# Side-chain replacements in a minibinder against thioredoxin

The target was thioredoxin from Betaproteobacteria: MSISPQLSPTQPAIQGVVACLCAGWCTTCEAFRPAFAALAQAHPEWRFVWVDIEDHADALETAPGGAPDIDNFPTLLLSQPGGQGFWGTILPQAPLVERLLRQGEQGRLPRLTQAGLAEVVTALAESPDCQP

The starting binder was: PLSPAERRRYERRERYRQKGLKQYREQIIALFERFLEAKEVSPEAREALRAQLRDEFRRARELIEQMRRDGMASERSREVLRLVDELERRLNAQ

Predicted complex (target, then binder):
């Protein structure tokens, strides 16, 4: 039996980071997490990160200006190496996230003003409890 | 007494939970309106909405109780609890 994730080691650098900022008490977020994990498997060119804002409050406070202001959960962050990205509330639906990923791959995302937050979130990608 | 850093973290956590209460309030009202509008469309759809509402009521109460235990009870948390209690009574009467 062969499950062939990639036939070639030529896949280049990750397109960027996709993070879902949520809280443990958020039912909408918990319901979305399996779909977010499936997106991560389908899109290995992006690094998917799951961030509980209460569990990671100390890390988030290290961003310039402190932990982010979030009006609704979930909030999505996309960050690309060139400084493009997205920050905002999303409807927690896989096709909407995929649309943003495609825009990023096409160079169509605007400049991300939350660059400091993106650095913190990218570092959290290494944490075991931030996996999708 | 809390250090300044601890106070900032507490206040941030409180703000996030207040946003969560507002989100629950909006979601519960919208779901209840859909439940009322769906009375004669499909028994399965109506029962799915009823189940979803009960889950949302339970989870909203859980957040409110967590906030109470953490000293974060507020006018908003009490208002949302009253709404949840009233809508659950109405749901059970349907």
């Amino acid at each position: 039996m062969s499950i062939s994730p990639q036939l070639s080691p030529t896949q280049p650098a990750i397109q960027g980071v996709v993070a879902c900022l949520c809280a443990g008490w958020c039912t909408t977020c918990e319901a979305f997490r399996p779909a977010f994990a499936a997106l991560a498997q389908a899109h290995p060119e992006w690094r998917f990160v799951w961030v509980d804002i209460e569990d990671h409050a100390d890390a988030l406070e290290t961003a310039p200006g402190g932990a982010p202001d979030i009006d609704n959960f979930p909030t999505l962050l996309l960050s690309q190496p060139g400084g493009q990205g997205f920050w905002g509330t999303i409807l927690p639906q896989a096709p909407l996230v995929e649309r943003l990923l495609r825009q990023g791959e096409q160079g169509r995302l605007p400049r991300l003003t939350q660059a400091g937050l993106a650095e913190v979130v990218t570092a959290l990608a290494e944490s075991p409890d931030c996996q999708p | 007494p809390l250090s300044p850093a601890e106070r900032r973290r507490y206040e941030r956590r409180e703000r996030y939970r207040q946003k969560g209460l507002k989100q629950y309030r909006e979601q519960i009202i919208a779901l209840f309106e859909r439940f009322l509008e769906a009375k004669e469309v499909s028994p399965e759809a109506r029962e799915a909405l009823r189940a979803q509402l009960r889950d949302e009521f339970r989870r909203a109460r859980e957040l409110i109780e967590q906030m109470r235990r953490d000293g974060m009870a507020s006018e908003r948390s009490r208002e949302v609890l009253r709404l949840v209690d009233e809508l659950e009574r109405r749901l059970n009467a349907q």

All structures and binding effects described here were predicted by computer, and none was measured.

## Arg17Val

Arg17, in the binder's first helix, lay against target Trp25 and formed a salt bridge with target Glu54. Predicted binding strength for the Arg17Val variant seemed far lower than for the parent sequence. No reliable pose emerged, probably because valine offered neither arginine's reach nor its charge.

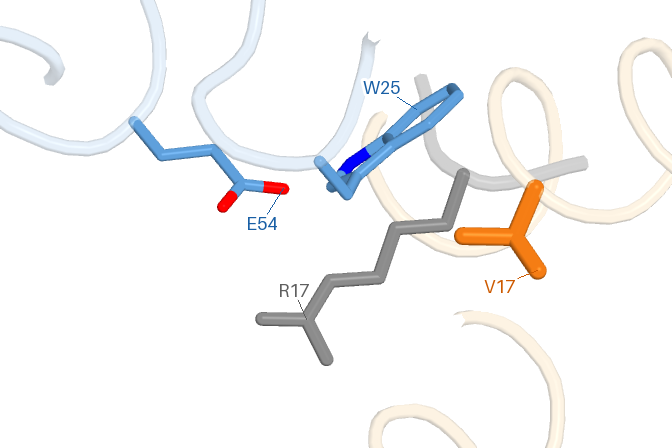
Arg17Val, with the old side chain in gray, the new one in orange, and target Trp25 and Glu54 in blue. These views use one predicted model apiece and draw its polar contacts as dashes; a bond that most other predictions lack is treated as absent in the text.

## Arg59Lys

Arg59, in the binder's second helix, rested on target Thr27. The binding outlook for Arg59Lys was likely negative. Lysine paired with target Glu30, but binder Lys19 lost both its salt bridges and binder Arg17 left target Trp25. Those losses may have outweighed the new contacts.

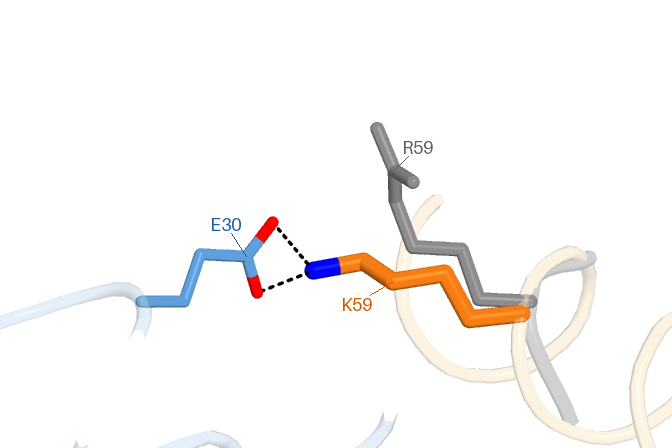
Arg59Lys near target Glu30, with the old binder laid onto the new pose.

## Leu63Ala

Binder Leu63 touched target Trp25 from the second helix. Computed affinity following Leu63Ala turned out much lower. The binder could not be placed with confidence, suggesting that the tryptophan ring needed more nonpolar cover than a methyl group supplied.

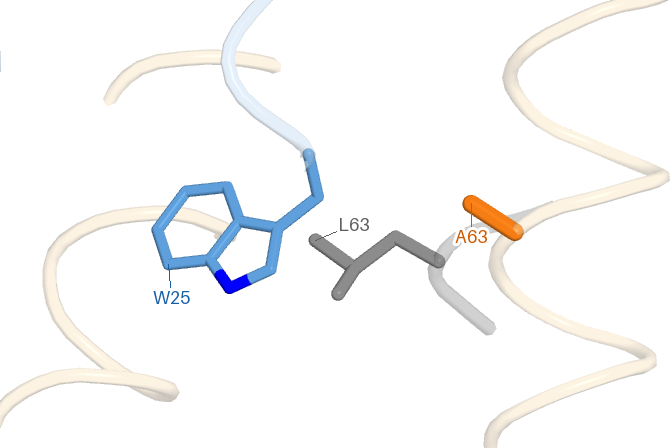
Leu63Ala near target Trp25, with the variant laid onto the earlier pose.

## Tyr24Phe + Leu63Ile

Binder Tyr24, in the first helix, hydrogen-bonded to the backbone of target Trp25 and touched target Thr27, while binder Leu63 met the tryptophan. With Tyr24Phe + Leu63Ile, modelled binding went down sharply. No dependable pose remained, and the effect of removing a hydroxyl could not be separated from that of moving a side-chain branch.

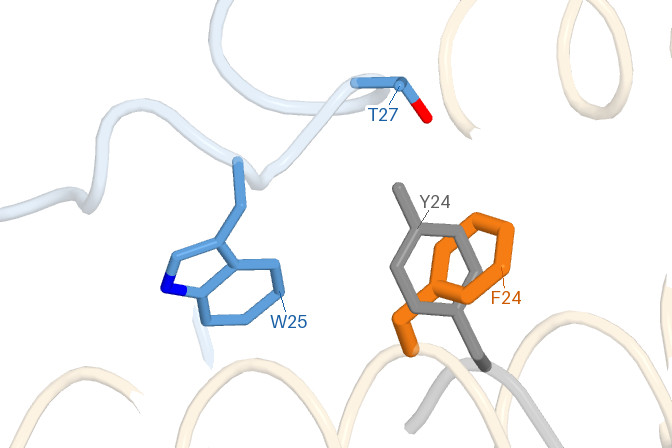
Tyr24Phe beside target Trp25 and Thr27.

## Tyr24Val + Leu63His

The same two neighbours of target Trp25 next became valine and histidine. Predicted binding for this variant seemed weaker than for the parent sequence. The pose shifted, with His63 still against the tryptophan, Val24 only grazing it and binder Arg17 pulled away. Poorer cover of the ring was a plausible cause.

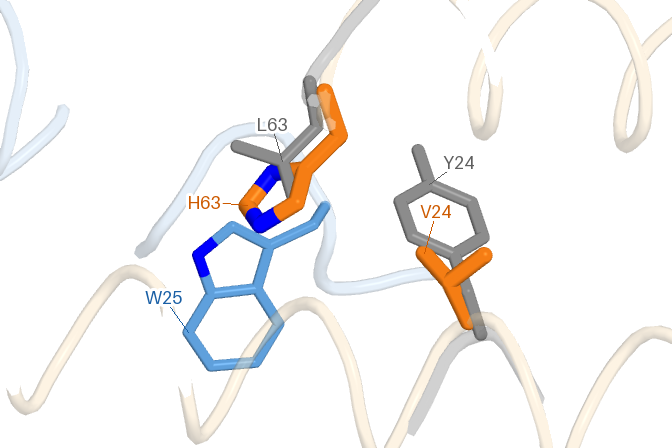
Tyr24Val + Leu63His around target Trp25, with the old binder laid onto the new pose.

## Gln66Asn

Gln66, in the binder's second helix, only brushed target Trp25. The predicted binding outlook for Gln66Asn was strongly negative. The shorter amide gave no trustworthy pose, which so marginal a contact did not explain.

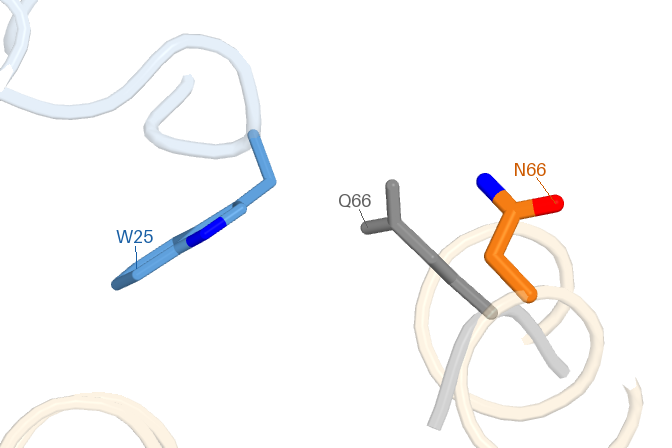
Gln66Asn near target Trp25, with the variant laid onto the earlier pose.

## Lys22Arg

Lys22, in the binder's first helix, had no lasting contact with the target. Computed affinity following Lys22Arg turned out higher, and this variant became the parent sequence. Arginine hydrogen-bonded to the backbone of target Asp71, probably helped by its longer reach and additional donor groups.

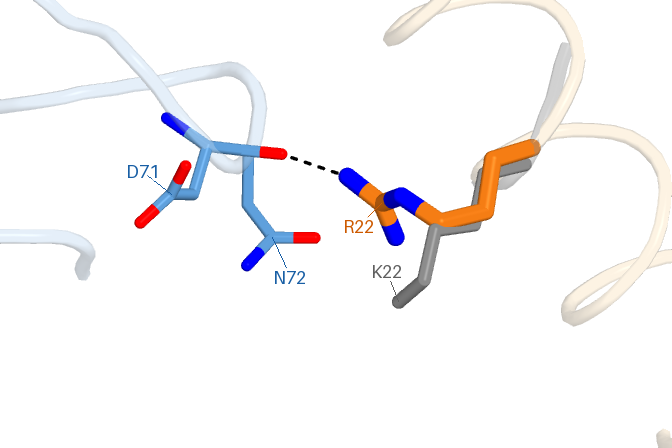
Lys22Arg beside target Asp71 and Asn72.

## Lys19Ile + Glu56Arg

Binder Lys19, in the first helix, formed salt bridges with target Asp69 and Asp71; binder Glu56, in the second, touched target Thr27. With Lys19Ile + Glu56Arg, modelled binding went up, and both replacements were kept.

Ile19 lay along the target loop from Ile70 to Phe73, while Arg56 stayed on Thr27. Binder Gln23 and Gln27 gained hydrogen bonds to target Asn72 and Thr27, respectively. Close packing may have been worth more than exposed salt bridges, or arginine may have suited the acidic target better than glutamate.

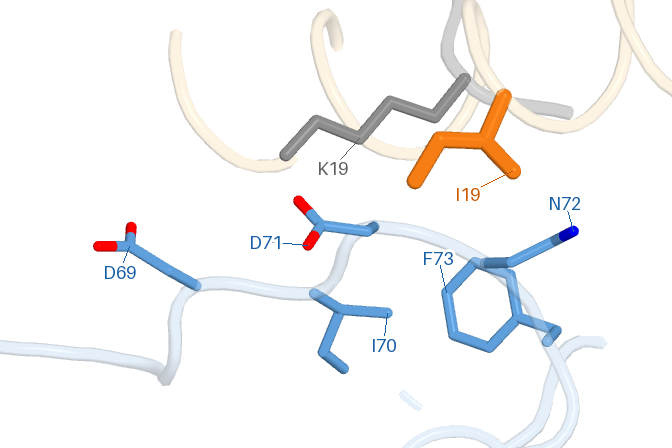
Lys19Ile along the target loop from Asp69 to Phe73.

## Arg13Phe + Tyr24Phe

In the binder's first helix, Arg13 formed a salt bridge with target Glu54, and Tyr24 bonded to the backbone of target Trp25. Predicted binding for Arg13Phe + Tyr24Phe seemed stronger than for the parent sequence, so both were carried forward.

Phe13 covered target Glu54 and Ala57, Phe24 rested on target Thr27, and binder Arg9 gained a salt bridge with target Glu61. Packing apparently compensated for the lost polar bonds, though neither replacement was tested alone. The tolerance of Phe24 also cast suspicion on Leu63Ile in the earlier pair.

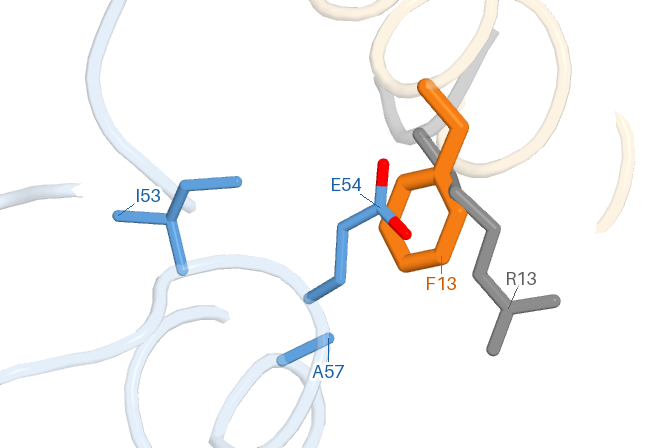
Arg13Phe beside target Ile53, Glu54 and Ala57.

## Gly20Glu + Phe24Met

Gly20, in the binder's first helix, scarcely reached target Trp25, and Phe24 touched target Thr27. The computed binding outlook for Gly20Glu + Phe24Met was strongly negative. Glu20 pressed against the tryptophan, while Met24 found no stable partner. Crowding a charge against the ring, or losing the aromatic contact, could have been responsible.

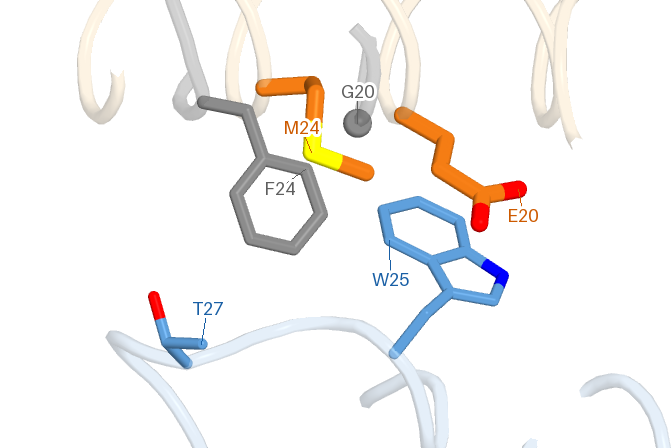
Gly20Glu + Phe24Met beside target Trp25 and Thr27.

## Ile19Lys + Arg56Gln

Binder Ile19 lay on target Asp71, Asn72 and Phe73, and binder Arg56 on target Thr27. Predicted affinity following Ile19Lys + Arg56Gln turned out far lower. Lys19 exchanged packing for hydrogen bonds to Asn72 and the Asp71 backbone, and Gln56 hardly reached Thr27. This again hinted that the loop preferred a nonpolar partner, although the two positions remained confounded.

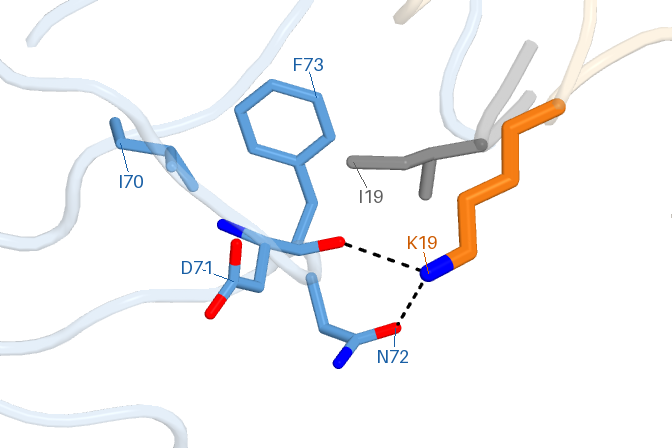
Ile19Lys along the target loop from Ile70 to Phe73.

## Arg12Gln

Arg12, in the binder's first helix, touched target Ala67 and formed a salt bridge with target Glu61. With Arg12Gln, modelled binding stayed about level, and the parent sequence was retained. Glutamine kept only the Ala67 contact. The bridge was perhaps dispensable because binder Arg9 also paired with Glu61.

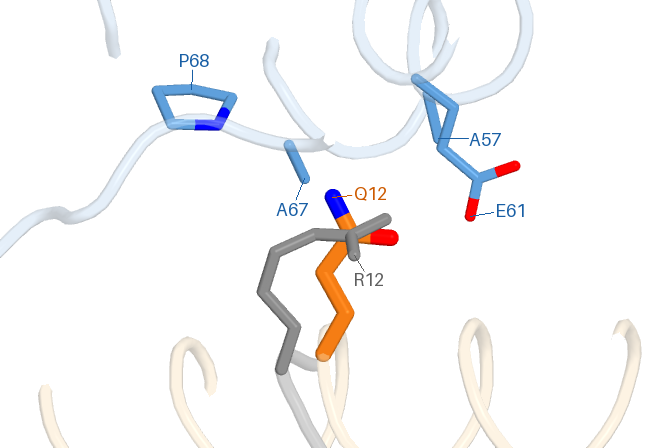
Arg12Gln among target Ala57, Glu61, Ala67 and Pro68.

## Arg17Met + Arg59Glu

Binder Arg17 engaged target Trp25 and Glu54, while binder Arg59 now contacted target Thr27, Glu30 and the Gly24 backbone. Predicted binding for Arg17Met + Arg59Glu seemed far weaker than for the parent sequence. No credible pose was found, plausibly because two salt-bridging arginines were gone and Glu59 would repel Glu30.

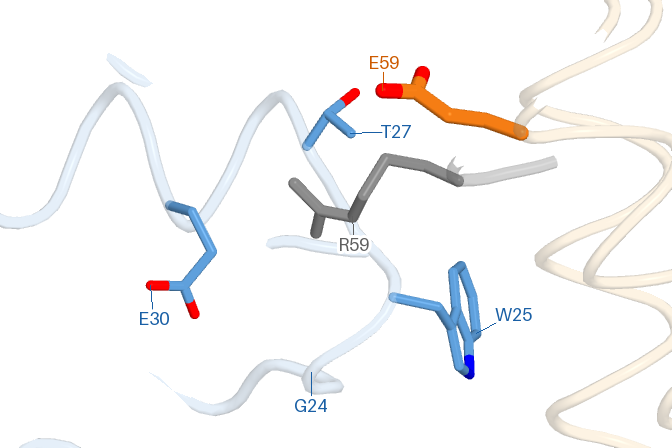
Arg59Glu near target Gly24, Trp25, Thr27 and Glu30.

## Phe13Tyr + Leu63Met

Binder Phe13 covered target Glu54 and Ala57, and binder Leu63 met target Trp25. The modelled binding outlook for Phe13Tyr + Leu63Met was strongly negative. Both positions kept their partners, and Tyr13 added a hydrogen bond to the backbone of target Ile53. The local contacts did not explain the drop, though lost interactions with target Glu61 and Asn72 may have contributed.

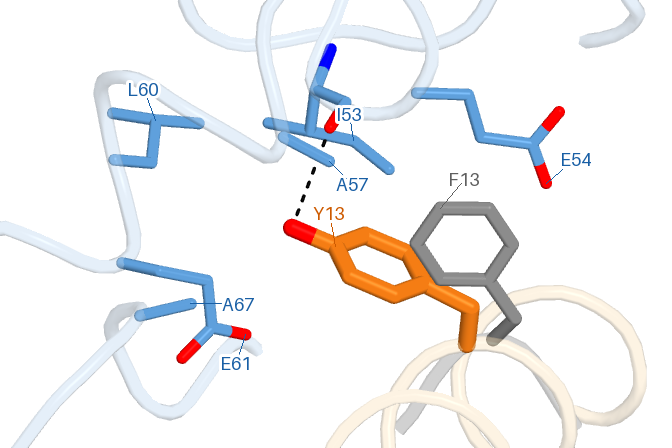
Phe13Tyr among target Ile53, Glu54, Ala57 and Glu61.

## Arg15Lys + Gln23Phe

In the binder's first helix, Arg15 grazed target Asp69, and Gln23 hydrogen-bonded to target Asn72 and the Phe73 backbone. Computed affinity following Arg15Lys + Gln23Phe turned out lower. Lys15 paired with target Asp69 and Asp71, while Phe23 settled on target Trp25 and Thr28. Phenylalanine could not replace the hydrogen bonds and may have displaced binder Tyr16 and Arg17, which both left the tryptophan.

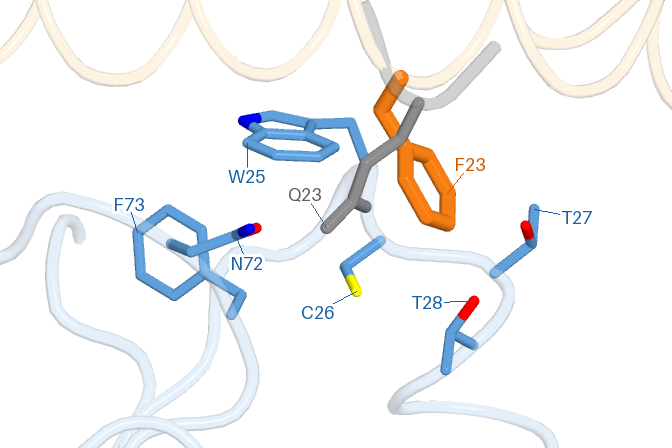
Gln23Phe among target Trp25, Thr28, Asn72 and Phe73.

## Phe13Ile

Binder Phe13, lying over target Glu54 and Ala57, became isoleucine. Predicted binding stayed roughly where it was, and phenylalanine was retained. Ile13 touched only Glu54, suggesting that an aromatic ring was not essential here.

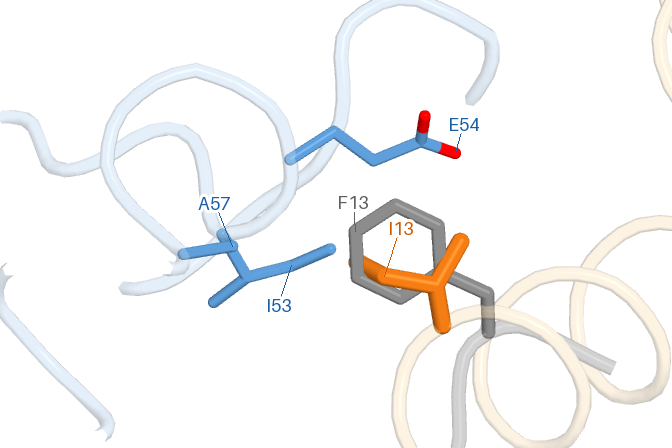
Phe13Ile beside target Ile53, Glu54 and Ala57.

## Tyr16Val + Phe24Leu

Tyr16, in the binder's first helix, nestled among target Trp25, Ile53, Ile70 and Phe73 and bonded to the Pro68 backbone; binder Phe24 touched target Thr27. Predicted binding for Tyr16Val + Phe24Leu seemed far weaker than for the parent sequence. Val16 lost Ile70 and the hydrogen bond, and Leu24 only skimmed Thr27. The smaller side chains probably left the interface underfilled.

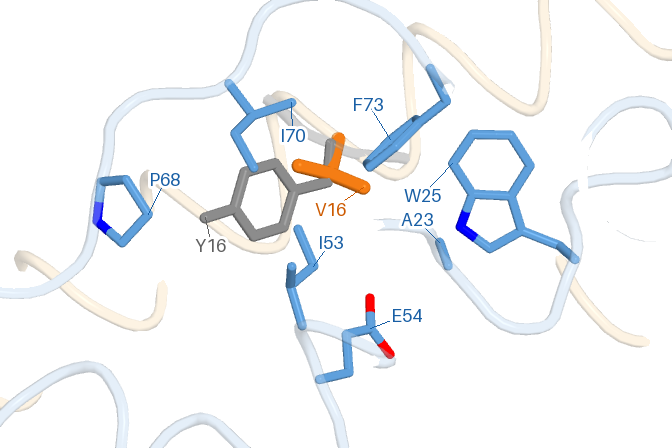
Tyr16Val among target Trp25, Ile53, Pro68, Ile70 and Phe73.

## The resulting design

The best design carried Arg13Phe + Lys19Ile + Lys22Arg + Tyr24Phe + Glu56Arg. It had a confidently modelled interface and was predicted to bind far better than the starting binder.

Its sequence was: PLSPAERRRYERFERYRQIGLRQFREQIIALFERFLEAKEVSPEAREALRAQLRDRFRRARELIEQMRRDGMASERSREVLRLVDELERRLNAQ

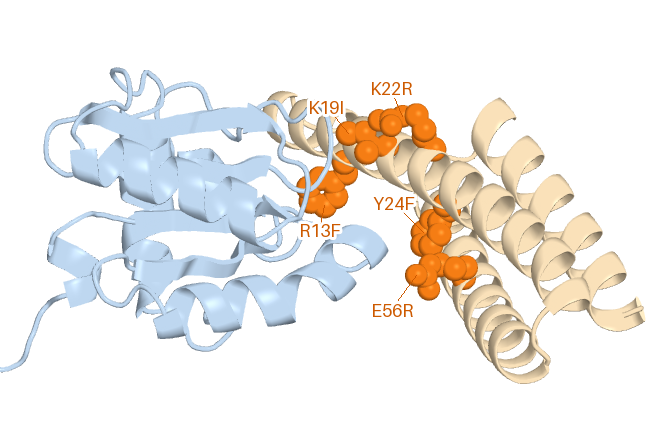
The final complex, with the target in pale blue, the binder in pale orange and the replaced side chains as orange spheres.

## What the predictions favored

Around target Trp25, the predictions favored a binder with a large aromatic Tyr16, a long cationic Arg17 that also reached target Glu54, and an aliphatic Leu63. Along the target loop from Asp71 to Phe73, they favored nonpolar Ile19 and hydrogen-bonding Gln23. Nearby Arg22 was the only gain isolated by a single replacement, although its hydrogen bond was not among the final contacts.

Binder Phe24, Arg56 and Arg59 suited the surface around target Thr27, where binder Gln27 supplied hydrogen bonds. Binder position 13 accepted phenylalanine or isoleucine, and position 12 arginine or glutamine.

The predictions argued against shortening binder Arg17, Leu63 or Gln66, and against lysine at 59. Less directly, paired replacements warned against acids at 20 or 59, valine at 16, phenylalanine at 23, nonaromatic residues at 24, and even similarly sized substitutes for Leu63.